# Mutations in a minibinder against a bacterial VapC45 protein

## The starting design

The starting design was a helical, 80-residue minibinder modelled against a bacterial VapC45 PIN-like domain-containing protein.

Target sequence: MSIVFFTDRDLGKQFPELLFQAGLTVEKHADHFADITKDEEWLTEVGRRGWYVITHDQRIRYKPNEKAAVLQAEVGLFVLIGTAPFPELAKNFIVTFPKIEQFIKKHSRPFIAKIYRPSEKVKMTKSDHPGRVEMWLSDAEWREENKRDSLE

Starting binder sequence: SKLEKFKRKSFDLLKELKENPSDSAVLDELVDVYIDYLGEFARDIGDFEYVISVIDMLNSMGFKEHARVLSANVKEVLAQ

Structure prediction before any mutation:
């Protein structure tokens, strides 16, 4: 399976470039959409293409319209957790990619998942220890939330 | 319950931070747990004051970047 990642502009130019140099397939918002394109519109197209969104925007979890836009577009989205500089987040993403690949294989879209860097304690056992991939909102959980909201 | 999971996770992370105070990944996860709290449970002024007390703690421990991140999220939620 050929996995295509997609970065919004929040990650700048350096993050996707580092992923590209590491051999990952990554597409950028600026290459496909105008700056004024609404999130709902480009998310729908990204979902149709089967691309996986990478974001550093932690607000997705408490902005219900943005959350709904991702999930309704059938997008698989990964939120990078932490305050580290973008090159460090990119290195962690690259090292963690085998786990990300297995996560994608095991879980159908849509979903929102989180990617964490390894702790210093864990790094002492291996200097390039992969991070963690954690489901935040699964397809099943989203369907259940939507059903409860509709009944009220 | 989700609230009980939050209480257990936040307690465990604070304990881990106490044992390893400069572990940036533990700090990242702690901030993330409180961002989840803002989205899932925070409703009244007391809930936000609770998160502000965590921001104050982070500042007092010298974790200014993490405190800044959490503060920005409180401001964003309050502006909704």
């Amino acid at each position: 399976m050929s996995i295509v990642f997609f970065t919004d502009r929040d990650l700048g130019k350096q993050f996707p470039e580092l992923l590209f140099q590491a051999g990952l397939t990554v597409e950028k918002h600026a290459d496909h959409f105008a700056d004024i394109t609404k999130d709902e519109e480009w998310l729908t197209e990204v979902g149709r293409r089967g691309w996986y969104v990478i974001t550093h925007d932690q607000r997705i979890r408490y902005k219900p319209n943005e959350k709904a836009a991702v999930l309704q577009a059938e997008v698989g989205l990964f939120v990078l957790i932490g305050t580290a500089p973008f090159p460090e987040l990119a290195k962690n993403f690259i090292v963690t990619f085998p786990k990300i690949e297995q996560f994608i294989k095991k879980h159908s879209r849509p979903f929102i998942a989180k990617i964490y860097r390894p702790s210093e304690k864990v790094k002492m056992t291996k200097s390039d220890h992969p991070g963690r991939v954690e489901m935040w909102l699964s397809d099943a959980e989203w369907r259940e939330e939507n059903k409860r909201d509709s009944l009220e | 319950s989700k609230l009980e999971k939050f209480k257990r996770k936040s307690f465990d992370l604070l304990k881990e931070l106490k044992e390893n105070p400069s572990d940036s990944a533990v700090l990242d996860e702690l901030v993330d747990v409180y961002i989840d709290y803002l989205g899932e449970f925070a409703r009244d002024i007391g809930d936000f004051e609770y998160v502000i007390s965590v921001i104050d703690m982070l500042n007092s421990m010298g974790f200014k970047e993490h405190a800044r991140v959490l503060s920005a999220n409180v401001k964003e939620v309050l502006a909704q």

Binder helix 2 lay across a basic surface that included target Arg61, Lys114, Arg117 and Arg132. The preceding loop met target Ser119 and Glu120, helix 1 reached target Glu134, and helix 4 ran past target Thr83 and Tyr62.

All structures and outcomes here were computed, not measured, and real binding may differ. Each variant was built from and compared with the incumbent, the best design up to that point.

## Asp28Ile

In helix 2, binder Asp28 lay against target Gly82, hydrogen-bonded to the Thr83 backbone and formed a salt bridge with Arg117. The isoleucine variant scored below the incumbent. Ile28 only grazed target Ile81 and Gly82, and binder Asp23 lost its contacts. A hydrocarbon side chain probably could not replace the carboxylate's polar bonds.

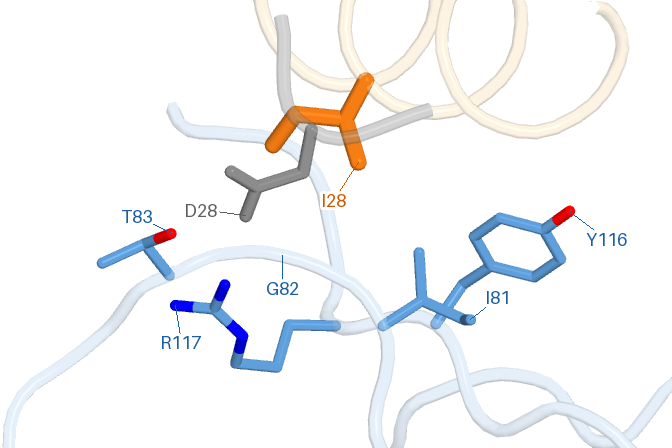
Asp28Ile near target Gly82, Thr83 and Arg117, with the old side chain gray, the new one orange and target residues blue. Dashes in these pictures mark polar contacts in a single prediction; the text counts only contacts that most of the models share.

## Ser24Glu

Binder Ser24, in helix 2, brushed target Arg117. Glutamate left predicted binding about the same and was not kept. It made only marginal contact with target Thr83 and Arg117, forming no salt bridge.

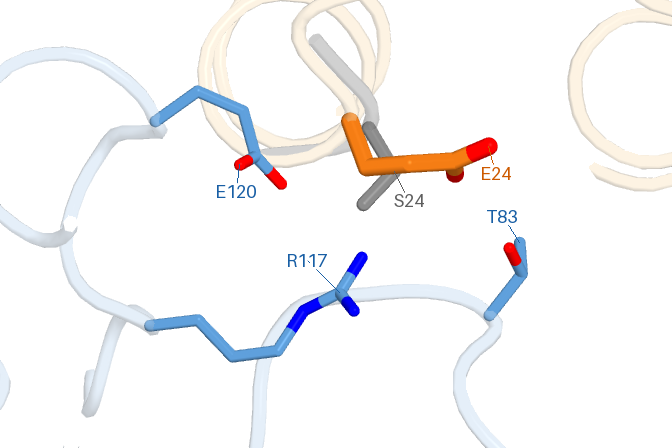
Ser24Glu with target Thr83, Arg117 and Glu120.

## Ala25Asp, Glu29Tyr and Val69Leu

In binder helix 2, Ala25 rested on target Ser119, while Glu29 touched target Tyr116 and paired with Arg132. Binder Val69, in helix 4, skimmed target Thr83. The triple mutation was strongly disfavored by the calculation. No reliable placement emerged; loss of the salt bridge may have contributed, but the three effects could not be separated.

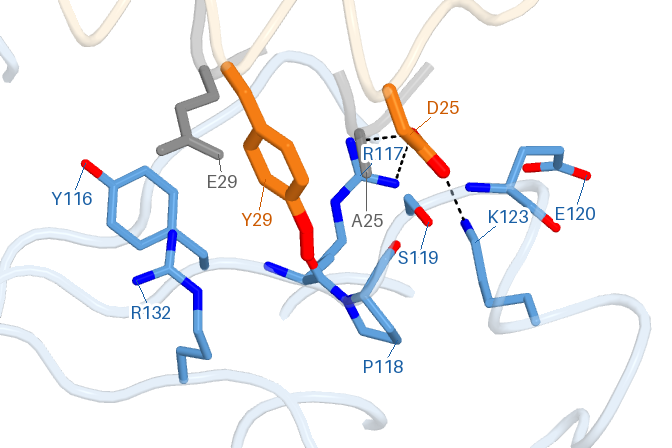
Ala25Asp and Glu29Tyr near target Tyr116, Ser119 and Arg132.

## Lys5Arg, Lys18Glu and Ser24Thr

Binder Lys5 and Lys18, in helix 1, had no persistent target contact, and Ser24 just reached target Arg117. This variant outperformed the incumbent in silico and replaced it. Thr24 hydrogen-bonded to target Arg117, against which binder Ala25 now also packed, while Arg5 and Glu18 stayed off the interface. Threonine offered the most visible explanation, but was not tested alone.

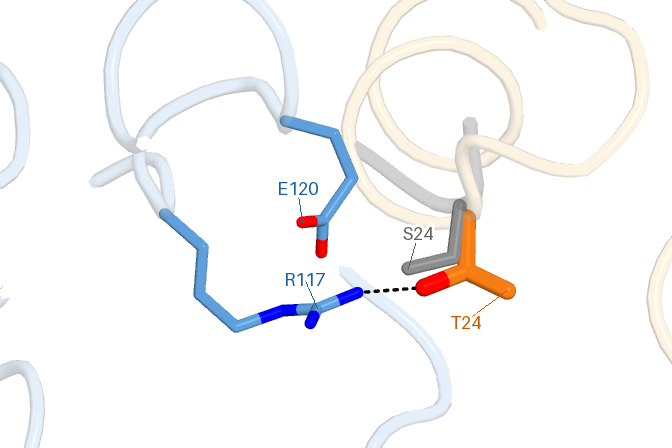
Ser24Thr with target Arg117 and Glu120.

## Glu76Lys

Binder Glu76, in helix 4, leaned on target Arg59 and Tyr62 and formed salt bridges with Arg59 and Lys63. The modelled interaction got weaker with lysine. Packing persisted, but both bridges were gone, and a positive charge beside target Arg59 probably added repulsion.

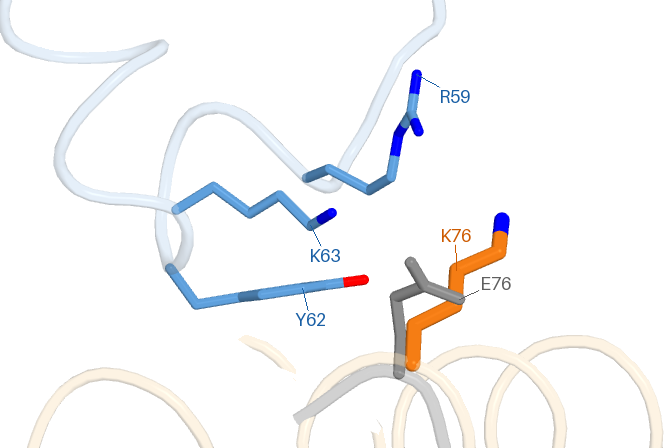
Glu76Lys with target Arg59, Tyr62 and Lys63.

## Phe11Glu, Thr24Ser and Val69Thr

Binder Phe11, in helix 1, had no steady target partner. Thr24 bonded to target Arg117, and binder Val69 grazed target Gln58 and Thr83. Together, the mutations were predicted to worsen binding. Thr69 gained a hydrogen bond to target Thr83, but binder positions 24 and 25 loosened their hold on target Arg117. That loss, or a disturbance of the fold without phenylalanine, could have been responsible.

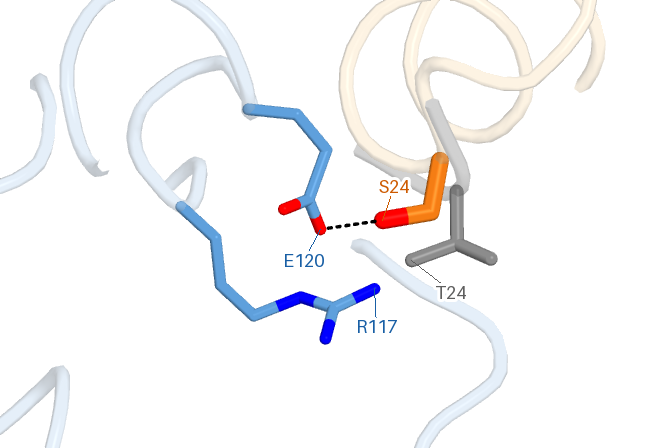
Thr24Ser with target Arg117 and Glu120.

## Gln80Phe

The binder's terminal Gln80 hydrogen-bonded to the backbone of target Tyr62. Phenylalanine underperformed in silico. Its ring scarcely reached that tyrosine, apparently giving up a hydrogen bond for little packing, and a new bond from binder Glu16 to target Ser119 did not compensate.

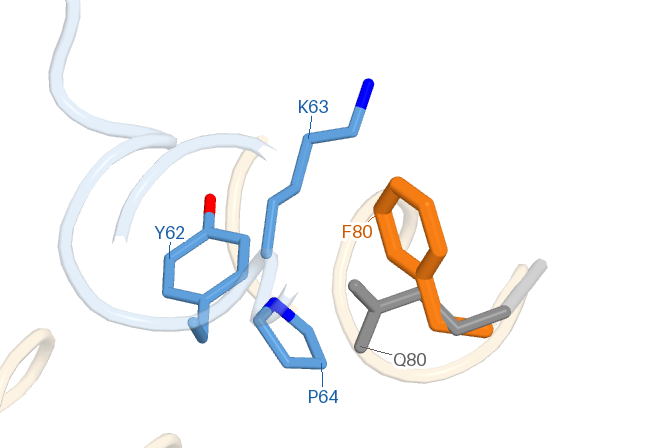
Gln80Phe with target Tyr62, Lys63 and Pro64.

## Asp28Met

Binder Asp28 engaged target Gly82, Thr83 and Arg117. With methionine, the design scored far below the incumbent and could not be placed with confidence. As with isoleucine, the likely cause was removal of a carboxylate that supplied both hydrogen bonding and charge pairing.

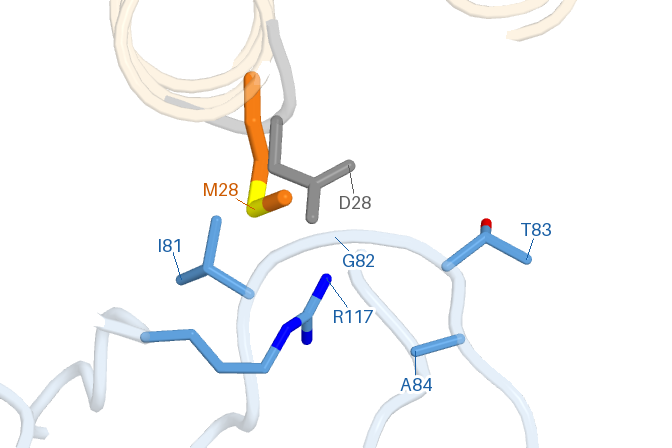
Asp28Met near target Gly82, Thr83 and Arg117.

## Ile35Tyr

Binder Ile35, in helix 2, sat against target Gln58 and Tyr62. Tyrosine scored about level with the incumbent and was not retained. It packed against target Arg59 and Tyr62, while binder Asn73 and Glu76 lost contact with the latter. New polar contacts from binder Glu16, Glu19 and Asp36 may have balanced those losses.

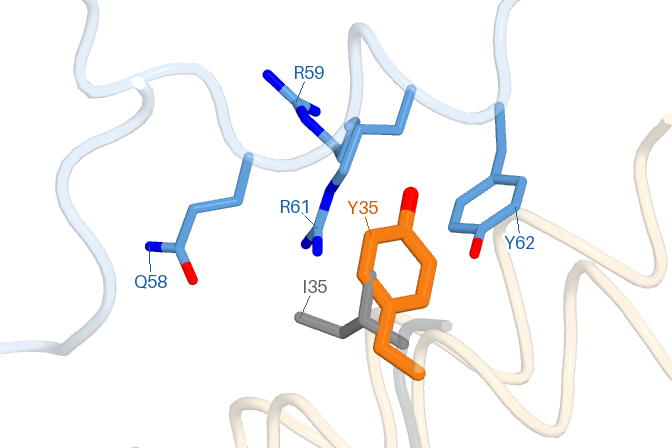
Ile35Tyr near target Gln58, Arg59 and Tyr62.

## Asp23His

Binder Asp23, in the loop before helix 2, touched target Ser119 and Glu120 and hydrogen-bonded to the latter's backbone. The calculation heavily disfavored histidine. No dependable binding geometry remained, suggesting that the bulkier ring could not stand in for a compact hydrogen-bond acceptor.

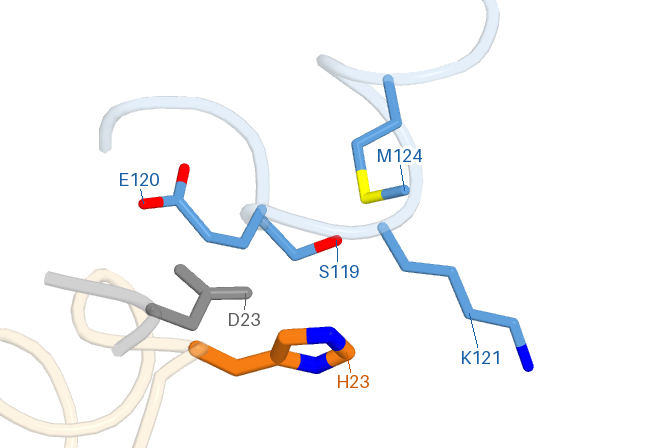
Asp23His near target Ser119, Glu120 and Lys121.

## Glu65Gln

In the incumbent, Glu65 of binder helix 4 made only glancing contact with target Thr83. Glutamine made no appreciable computed difference and was set aside. It touched that threonine just as lightly, so the charge seemed dispensable, although binder Ile35 lost contact with target Gln58.

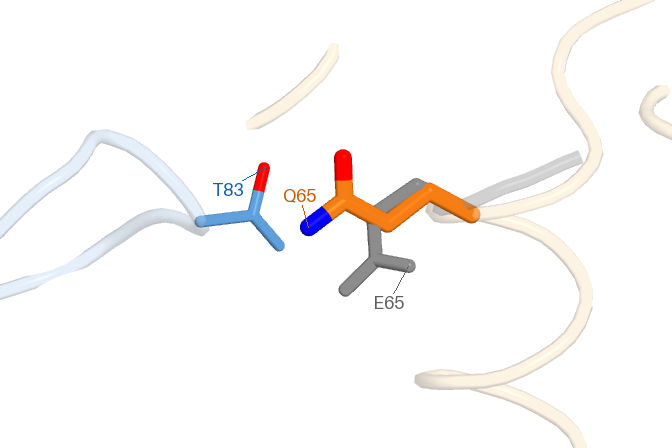
Glu65Gln beside target Thr83.

## Glu29Phe

Binder Glu29 packed against target Tyr116 and paired with Arg132. The phenylalanine variant was predicted to bind worse. The ring kept the packing but not the salt bridge, and binder Lys9 lost its bridge to target Glu134. Packing alone seemed insufficient here.

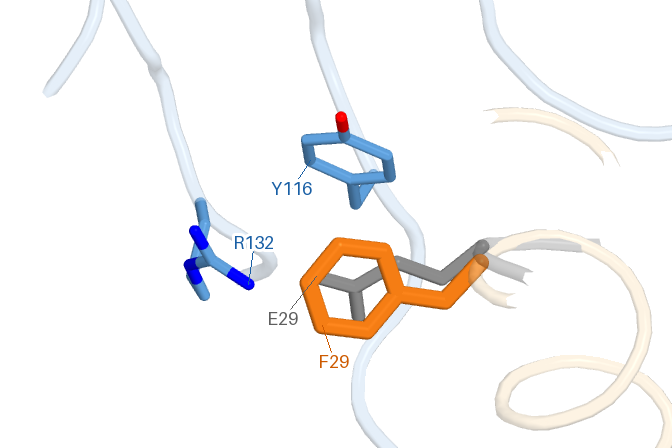
Glu29Phe with target Tyr116 and Arg132.

## Asp36Glu

Binder Asp36, in helix 2, bridged target Arg61 and Lys114 and hydrogen-bonded to Trp136. With glutamate the modelled interaction was essentially unchanged, and the incumbent stayed. The longer acid lost the hydrogen bond but kept both salt bridges, which probably mattered more; binder Glu19 also gained a bridge to target Lys121.

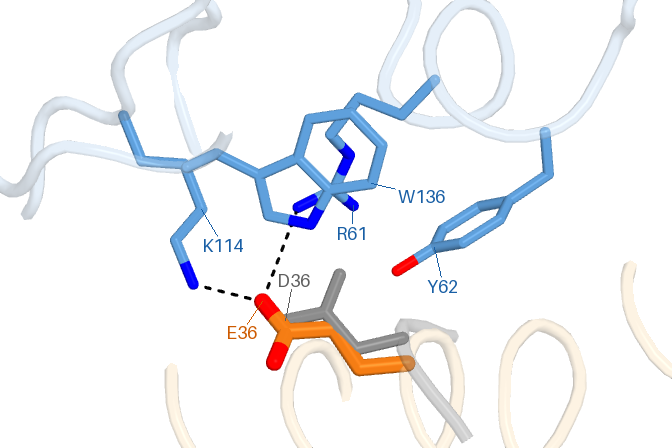
Asp36Glu near target Arg61, Lys114 and Trp136.

## Val77Ala

Binder Val77, in helix 4, rested on target Tyr62. Alanine was favored by the calculation and carried forward. It kept that contact, binder Leu38 joined it on the tyrosine, and binder Glu76 gained a backbone hydrogen bond with target Lys63. The smaller side chain may have allowed a closer approach.

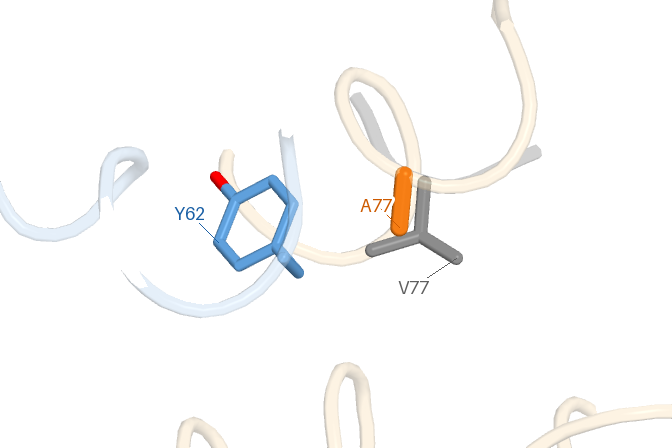
Val77Ala beside target Tyr62.

## Asp32Trp

Binder Asp32, in helix 2, formed salt bridges with target Arg61 and Lys114, touched Ile81 and hydrogen-bonded to Tyr116. The modelled interaction became far weaker with tryptophan, leaving the binder's position uncertain. A large neutral ring probably crowded this polar site while depriving its positive charges of a partner.

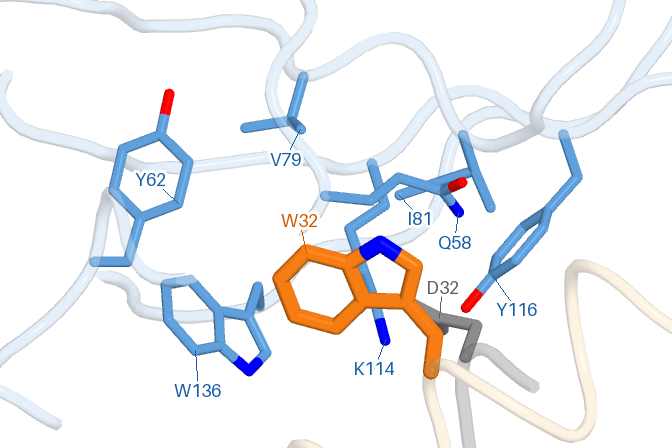
Asp32Trp near target Ile81, Lys114 and Tyr116.

## Ile35Arg, Ala77Ile and Gln80Lys

Binder Ile35 contacted target Gln58 and Tyr62, binder Ala77 shared that tyrosine, and binder Gln80 now lay against target Lys63. The combination underperformed badly in silico. Arg35 kept the packing and hydrogen-bonded to target Gln58, but brought positive charge close to target Arg61. Ile77 and Lys80 made no lasting contact, and binder Leu38 and Val69 lost theirs. Repulsion and added bulk were both plausible causes, though neither was isolated.

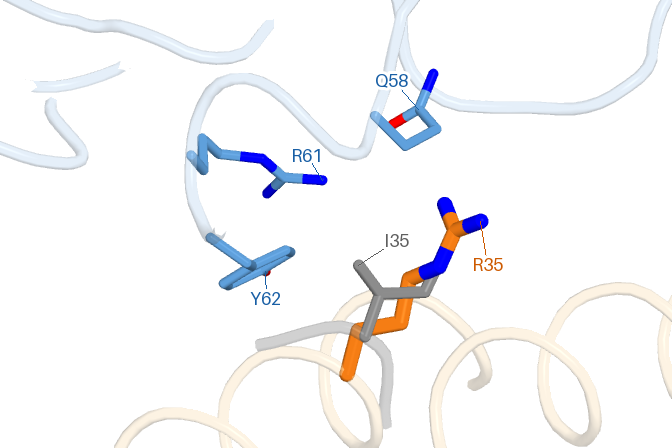
Ile35Arg with target Gln58, Arg61 and Tyr62.

## Glu29Asp

Binder Glu29 still lay on target Tyr116 and paired with Arg132. The aspartate variant scored above the incumbent and succeeded it. Asp29 kept both interactions, while binder Thr24 lost its hydrogen bond to target Arg117, so the contacts did not explain the gain. A shorter acid may sacrifice less flexibility in making the same bridge.

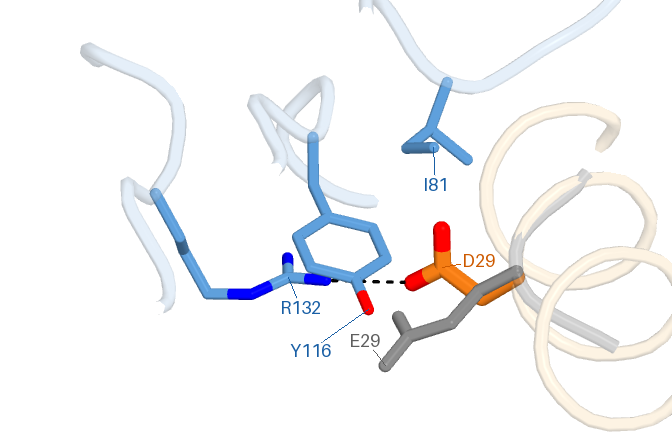
Glu29Asp with target Ile81, Tyr116 and Arg132.

## The final design

The best design carried Lys5Arg, Lys18Glu, Ser24Thr, Glu29Asp and Val77Ala. It was predicted to bind far better than the start, with a confidently modelled interface.

Final binder sequence: SKLERFKRKSFDLLKELEENPSDTAVLDDLVDVYIDYLGEFARDIGDFEYVISVIDMLNSMGFKEHARVLSANVKEALAQ

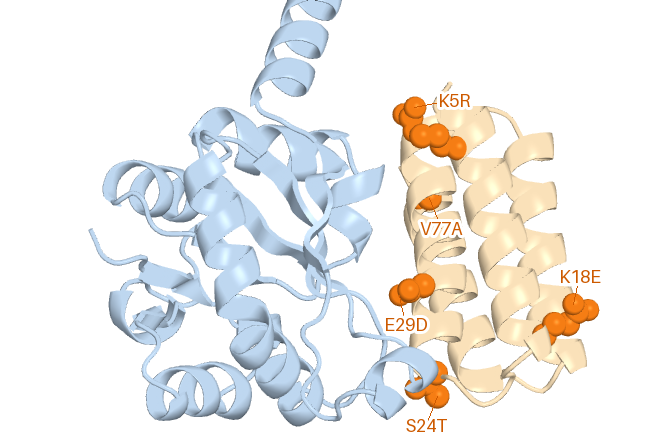
The final complex, with the target pale blue, the binder pale orange and side chains that differ from the start as orange spheres.

The predictions favored an acidic face on binder helix 2, with positions 28, 29, 32 and 36 meeting target Arg117, Arg132, Arg61 and Lys114. Aspartate suited all four, outscoring glutamate at 29 and matching it at 36. Binder Asp23 against the target backbone and Glu76 beside target Arg59 flanked this face. Threonine at binder position 24 was possibly helpful.

Around target Tyr62, the calculation favored packing from binder Ile35, Leu38 and a small residue at 77, accompanied by a hydrogen bond from Asn73; tyrosine was tolerated at 35. It disfavored hydrophobic or aromatic replacements for the acids at 28, 29 and 32, histidine at 23, phenylalanine at 80, and positive charge at 76 and possibly at 35.